A minibinder for subunit E of formylmethanofuran dehydrogenase

The surface that this binder covered was a stretch of beta strands and their adjoining loops on subunit E of formylmethanofuran dehydrogenase from Methanotrichaceae. Valine and leucine side chains lay there among serines and threonines, with charged residues close by.

Here is the target sequence: MYTINPDTVSLDNMIERGTEFHGHLGPFLVLGIRMGLAALSELGSRGHKDISAVVRSGSRPPVSCLADGIQISTGCTLGKGNISVLQDGVPEATFSSNGRTVSFRVRGSIAEKISKLSHDELEDFSWKISRMPLDSIIERL

And here is the starting design, a helical minibinder of 67 residues: QLSLNERAYENGRMPPTPMDAISAALRRRARETGDPSDLRSARQFEAEKERKARANGFPDYEAMRRQ

Folding the sequences together gives this model.
Amino acid sequence: MYTINPDTVSLDNMIERGTEFHGHLGPFLVLGIRMGLAALSELGSRGHKDISAVVRSGSRPPVSCLADGIQISTGCTLGKGNISVLQDGVPEATFSSNGRTVSFRVRGSIAEKISKLSHDELEDFSWKISRMPLDSIIERL
Amino acid sequence: QLSLNERAYENGRMPPTPMDAISAALRRRARETGDPSDLRSARQFEAEKERKARANGFPDYEAMRRQ
């Protein structure tokens, strides 16, 4: 059984794998990866079948890319049936493991900054997000 | 497999299912914010649980949860 350890995993490696899966690098992909790792750490979960996620992102890019990032970092997948996407169109997710829950939302200031970036700025900002303090990009609800 | 009575006893000592835990969290958020969109999100997920139960051959989610 494979496990994910959020304290030792290479974030850069996850971002690379996530970019291959997703087809491009974008800021919501990275936000989803970081949110998923935060959920694993908070819940003490080993990922994959040990965690469930509900993502309120909707199905329209760019916000919907959050769900792809969450799948990469937590191992939740459509095929395992442990991730659901709700059509609210907001960059928020709730995770559960062993009866406990945690919820996160991308900070509004971060979402607003992303909306104002030109296409040429998206990849650089994605890498910046990967280096920023977690509390400055995501709020725990 | 445990009987329904034995499951009820053990459920008093077991953590909630992931779907129940998430529903409770979404409902709590809706109460805290008073935002209709948060309540709609909770209801949307609850409807998805019911659809999943029926797709798995149960009459409703409560029946699936207790198995």

Every structure and every effect on binding that follows was computed from a model's assessment of the interface, and none was measured. Each mutant was made from the best design up to that point, which I will call the parent sequence.

At the start, the binder's second helix laid Ile22 across target Ser52, Val54, Thr94 and Ser96, and Ala25 against target Thr101. Its third helix met target Arg56 through Ser37, Asp38 and Ser41, and target Leu86 through Gln44 and Phe45.

The first mutant, K52R, left predicted affinity about where it was. On the third helix, binder Lys52 had only grazed target Gly81 and Ser84. Arginine hydrogen-bonded to Ser84 and to the target backbone at Gly81 and Ile83, but binder Ser37 lost its backbone hydrogen bond to target Arg56. Perhaps gain and loss cancelled. The substitution was not kept.

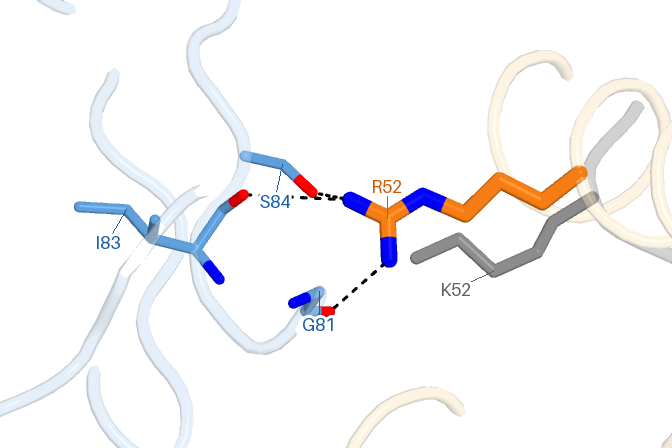
K52R beside target Gly81, Ile83 and Ser84, with the old side chain in gray, the new one in orange and target residues in blue. The close-ups each come from a single predicted structure, whose polar contacts are dashed; only those that persist from model to model count as bonds in the text.

With R28M and Q44F together, predicted affinity fell sharply. Binder Arg28 had made only glancing contact with target Thr101, whereas Gln44 had rested on target Leu86 and hydrogen-bonded to the backbone of Gln87. The mutant could not be placed reliably on the target. A phenyl ring cannot make that hydrogen bond, which may have mattered, but either substitution could have been responsible.

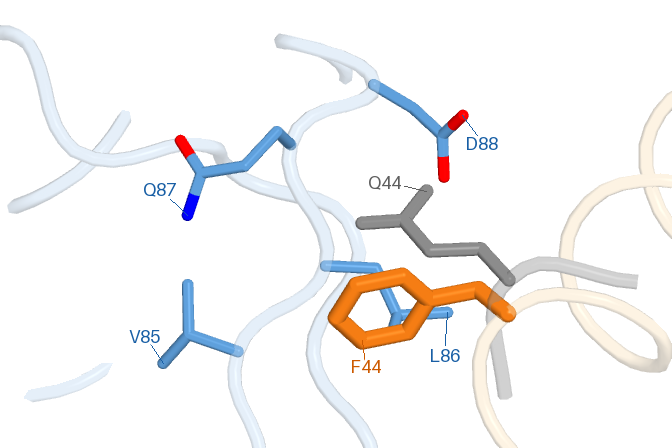
Q44F, laid onto the parent's pose, beside target Leu86, Gln87 and Asp88.

The pair A21G and F45V also brought a large fall in predicted affinity. Binder Ala21 had sat lightly against target Ser96, Gly99 and Thr101, and Phe45 had covered target Val54 and Leu86. No convincing complex emerged. Glycine tends to loosen a helix and valine offers much less nonpolar surface than phenylalanine, so both were plausible causes.

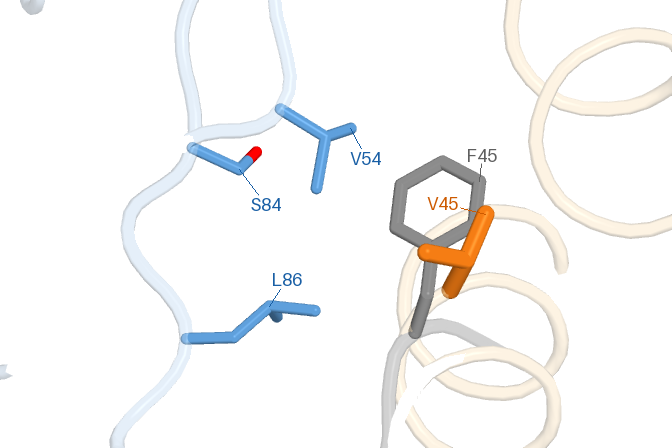
F45V with target Val54, Ser84 and Leu86.

Next came Q44N, and predicted affinity fell. Asparagine keeps the amide but is one carbon shorter. It lost the hydrogen bond to the backbone of target Gln87 and merely brushed Leu86 and Asp88, while binder Pro16 came away from target Gly99. This suggested that position 44 needed the reach of the longer side chain.

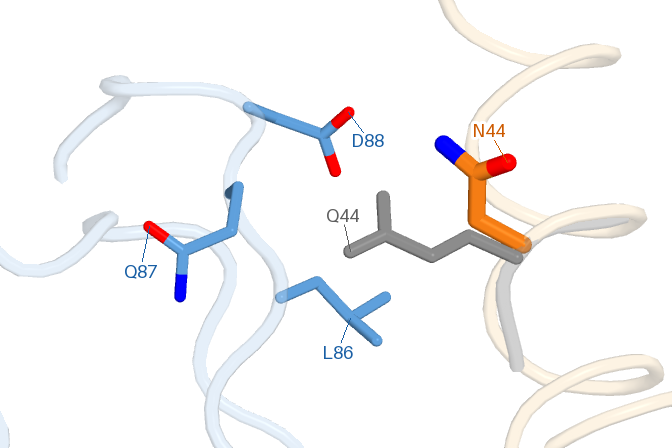
Q44N with target Leu86, Gln87 and Asp88.

Predicted affinity held steady with P16Q. Binder Pro16, early in the second helix, had leaned on target Gly99, and glutamine found no lasting partner. Elsewhere, binder Arg28 and Lys52 gained hydrogen bonds to target Thr101 and Ser84 respectively, and Ser37 lost its bond to target Arg56. The proline's contact seemed dispensable, but the parent sequence stayed as it was.

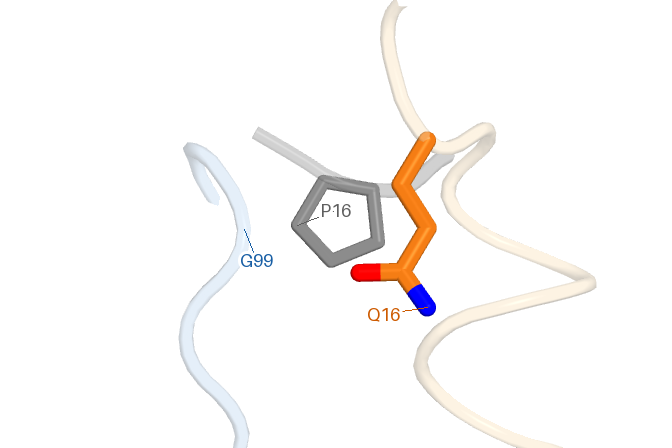
P16Q near target Gly99.

When L2R was combined with F45M, predicted affinity fell. Binder position 2, in a loop, had no stable contact with either side chain. Met45 still lay on target Val54 and Leu86, and binder Met19 gained contacts with target Val54, Asn82 and Ile83. However, binder Pro16, Ile22 and Arg29 parted from target Gly99, Ser52 and Leu141 respectively. A flexible methionine may have seated the binder less well than a rigid ring, though its effect was not isolated.

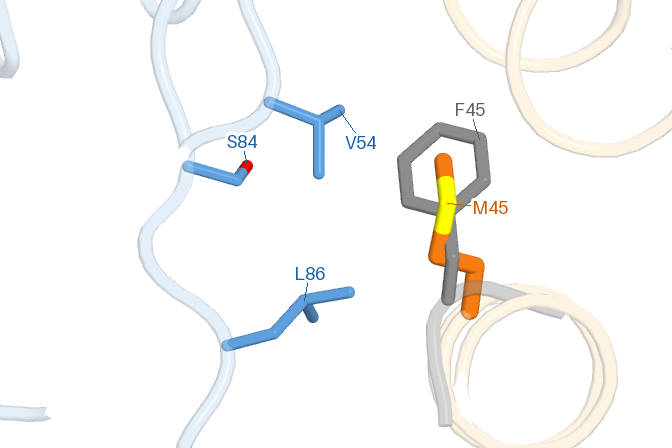
F45M with target Val54, Ser84 and Leu86.

Then came Q44E, and predicted affinity rose. Like the glutamine before it, binder Glu44 rested on target Leu86 and hydrogen-bonded to the backbone of Gln87, which fitted the idea that length mattered here. The only other change was a lost hydrogen bond between binder Ser41 and target Asp88, so the contacts did not explain the gain. This mutant became the parent sequence.

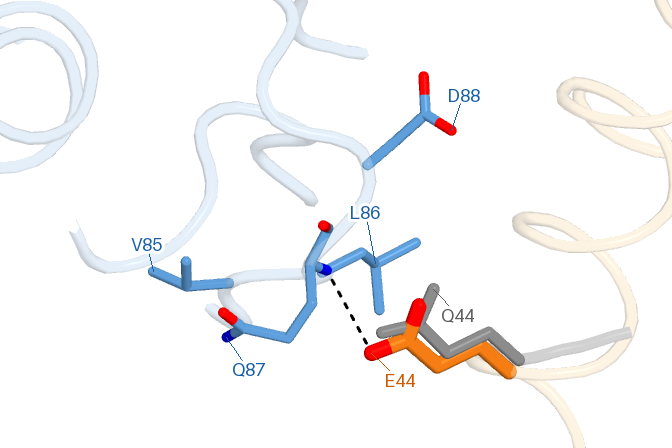
Q44E with target Val85, Leu86, Gln87 and Asp88.

On that background, R29I made predicted affinity fall steeply. Binder Arg29, on the second helix, had lain against target Leu141 and close to the positive charge of target Arg105. You might have expected a nonpolar residue to suit the leucine and relieve the repulsion, yet the isoleucine mutant had no dependable bound arrangement. Its shorter, branched side chain may have been a poor substitute for arginine's long, charged one.

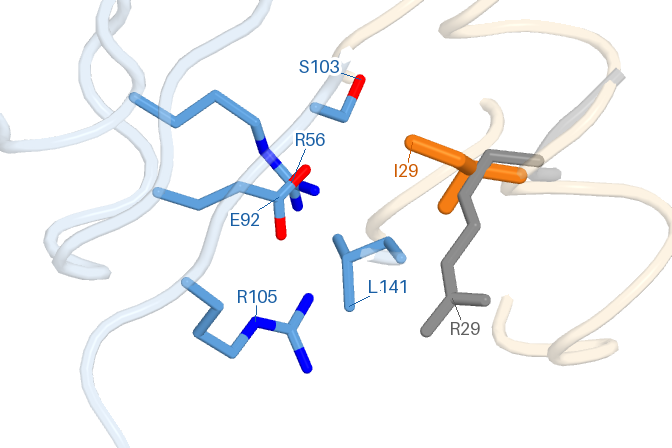
R29I, laid onto the parent's pose, among target Arg56, Glu92, Ser103, Arg105 and Leu141.

For the mutant carrying N5M and L26Q, predicted affinity fell a long way. Binder Asn5, on the first helix, had no regular contact with the target, and Leu26 only skimmed target Leu86 and Thr94. After the substitutions, the binder's position was uncertain. Such light contacts did not explain the loss, although a polar residue at 26 might have disturbed the packing of the binder's own helices.

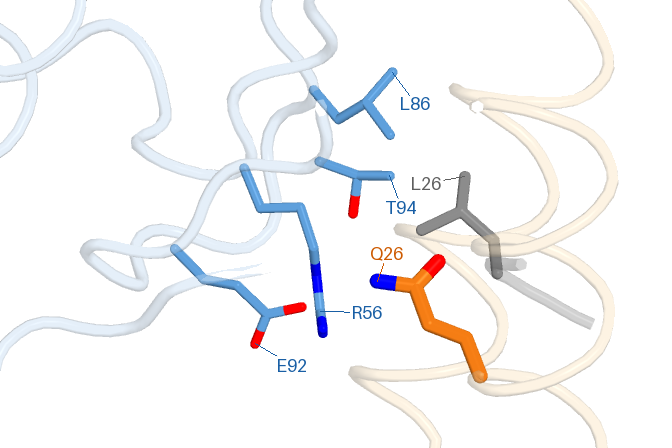
L26Q, laid onto the parent's pose, near target Arg56, Leu86, Glu92 and Thr94.

R29W produced a severe fall in predicted affinity. Where arginine had met target Leu141 beside Arg105, tryptophan yielded no trustworthy complex. Apparently a large nonpolar surface was no better a replacement than a compact one.

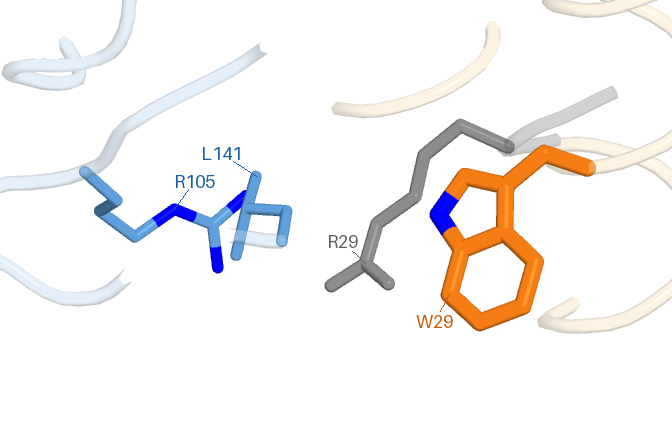
R29W, laid onto the parent's pose, with target Arg105 and Leu141.

With N5M and R29A, predicted affinity again fell heavily. Binder Asn5 had held no steady contact, while alanine removed most of the side chain that had reached target Leu141. No reliable placement remained. The single substitutions at 29 made alanine the likelier cause, but N5M was never tested alone.

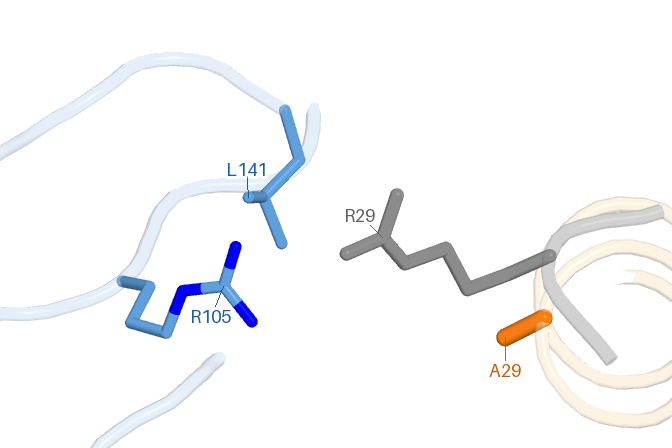
R29A with target Arg105 and Leu141.

With P18A and K49M, predicted affinity rose sharply. Binder Ala18 touched target Ser52 and Ser96 as lightly as proline had, and binder position 49, on the third helix, had no consistent target contact before or after. The new interactions appeared elsewhere. Binder Glu10 gained a backbone hydrogen bond to the target's own Lys49, and binder Met14 settled on target Ser52 and formed a backbone-to-backbone hydrogen bond with Gly81. Binder Ile22 gave up its contact with Ser52.

Replacing a rigid proline may have let the preceding loop and first helix approach the target, or methionine may have improved the binder's internal packing. Neither could be credited separately, and both joined Q44E in the parent sequence.

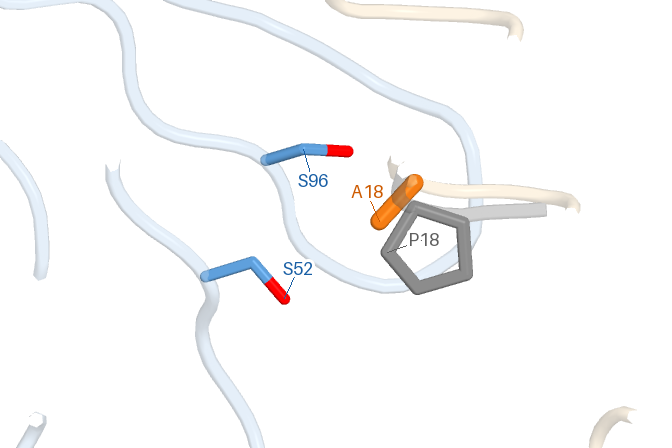
P18A with target Ser52 and Ser96.

The charge reversal D35R made little difference to predicted affinity. Binder Asp35, in the loop between the second and third helices, had no steady partner on the target. Arginine came near target Arg105, while binder Asp38 was no longer close to target Glu92. One like-charge pairing thus replaced another, perhaps at similar cost, and the substitution was not carried forward.

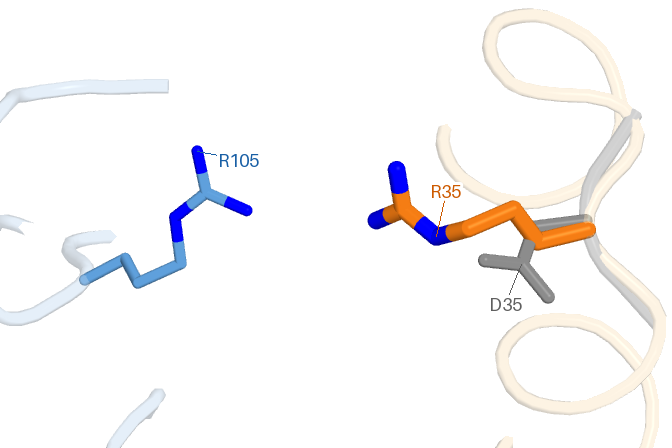
D35R near target Arg105.

After E10D, predicted affinity was essentially unchanged. Aspartate at this position on the binder's first helix kept the backbone hydrogen bond to target Lys49, and a bond through the backbone would plausibly tolerate a shorter side chain. The parent sequence retained glutamate.

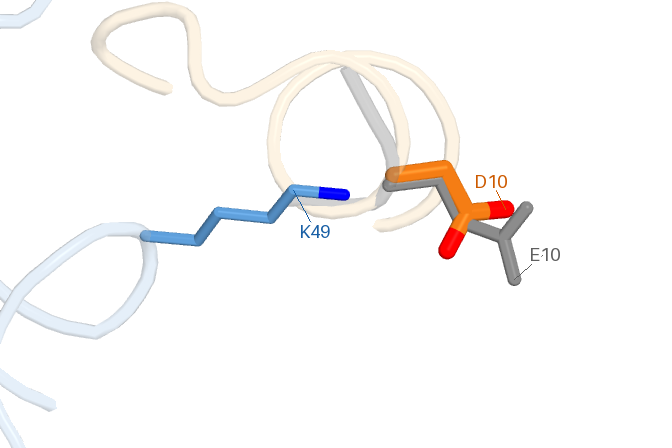
E10D near target Lys49.

Predicted affinity fell greatly with F45I. Isoleucine still contacted target Val54 and Leu86, but neighbouring binder Glu44 lost both its packing and its hydrogen bond with target Gln87, and binder Glu10 lost its bond to target Lys49. Binder Arg29 gained a salt bridge to target Glu92 and a hydrogen bond to Ser103, while approaching the like charge of Arg56. As a lone substitution, this was the clearest sign that nonpolar character was not enough at 45. The ring's size and shape probably helped position the surrounding interface, in keeping with the valine and methionine mutants.

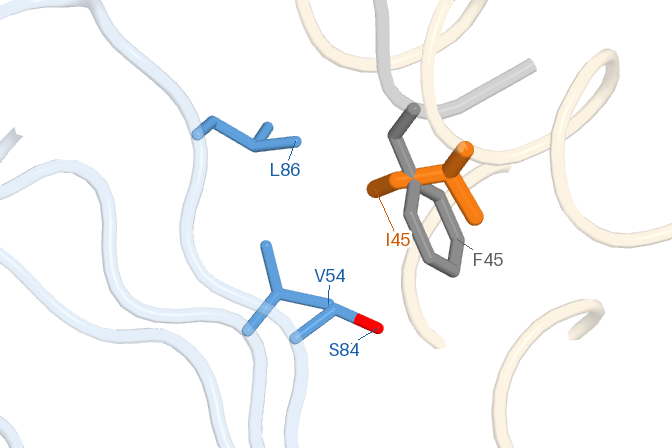
F45I with target Val54, Ser84 and Leu86.

Pairing M14Q with R29L led to a deep fall in predicted affinity. Binder Met14 had nestled against target Ser52 and Asn82 and bonded to the backbone of Gly81, whereas glutamine scarcely reached Gly81. Leu29 left target Leu141 and only brushed Arg56 and Glu92. The whole binder shifted, and its Glu10 lost the bond to target Lys49. Given the other results at 29, the loss could not be assigned to M14Q.

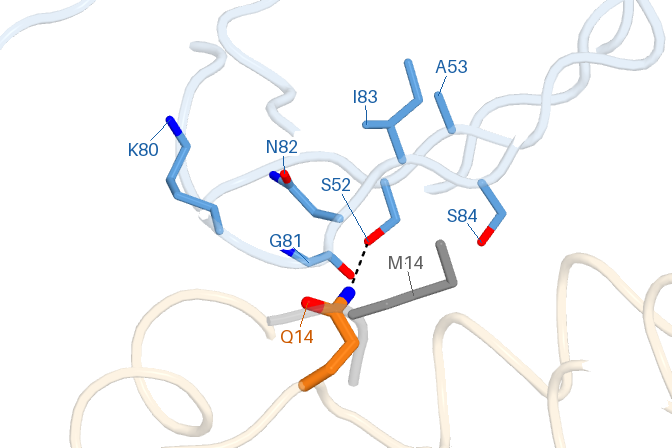
M14Q among target Ser52, Gly81, Asn82 and their neighbours.

The best design overall therefore carried P18A, Q44E and K49M. Its interface was modelled with confidence, and its predicted affinity stood far above that of the starting design.

Here is its sequence: QLSLNERAYENGRMPPTAMDAISAALRRRARETGDPSDLRSAREFEAEMERKARANGFPDYEAMRRQ

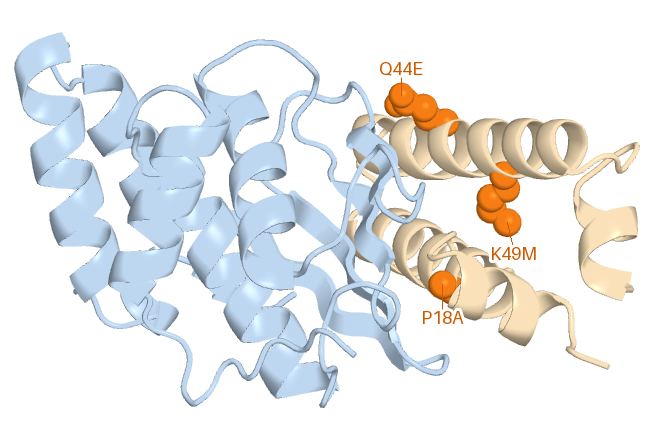
The whole final complex, with the target in pale blue, the binder in pale orange and the side chains changed by P18A, Q44E and K49M as orange spheres.

So what did this target want from a binder? Over the strands, the predictions favored nonpolar packing, with the aromatic ring of binder Phe45 on target Val54 and Leu86. Beside it they favored glutamate at 44, long enough to cover target Leu86 and reach the backbone of Gln87. At 29 they favored arginine against target Leu141, despite nearby Arg105. The best design also kept Ile22 on target Val54, Thr94 and Ser96, Ala25 on target Thr101, and the polar group of Ser37, Asp38 and Ser41 around target Arg56, although none of those positions was varied.

Toward the target's loops, the predictions favored binder Ala18 and Met49 as a pair, accompanied by binder Met14 against target Ser52, Gly81 and Asn82, and binder Tyr9 and Glu10 against target Lys49. Aspartate served about equally well at 10. They disfavored shortening the side chain at 44, exchanging the ring at 45 for an aliphatic side chain, and putting a nonpolar residue at 29. Extra hydrogen bonds, when they came with a loss elsewhere, were not enough to raise predicted affinity.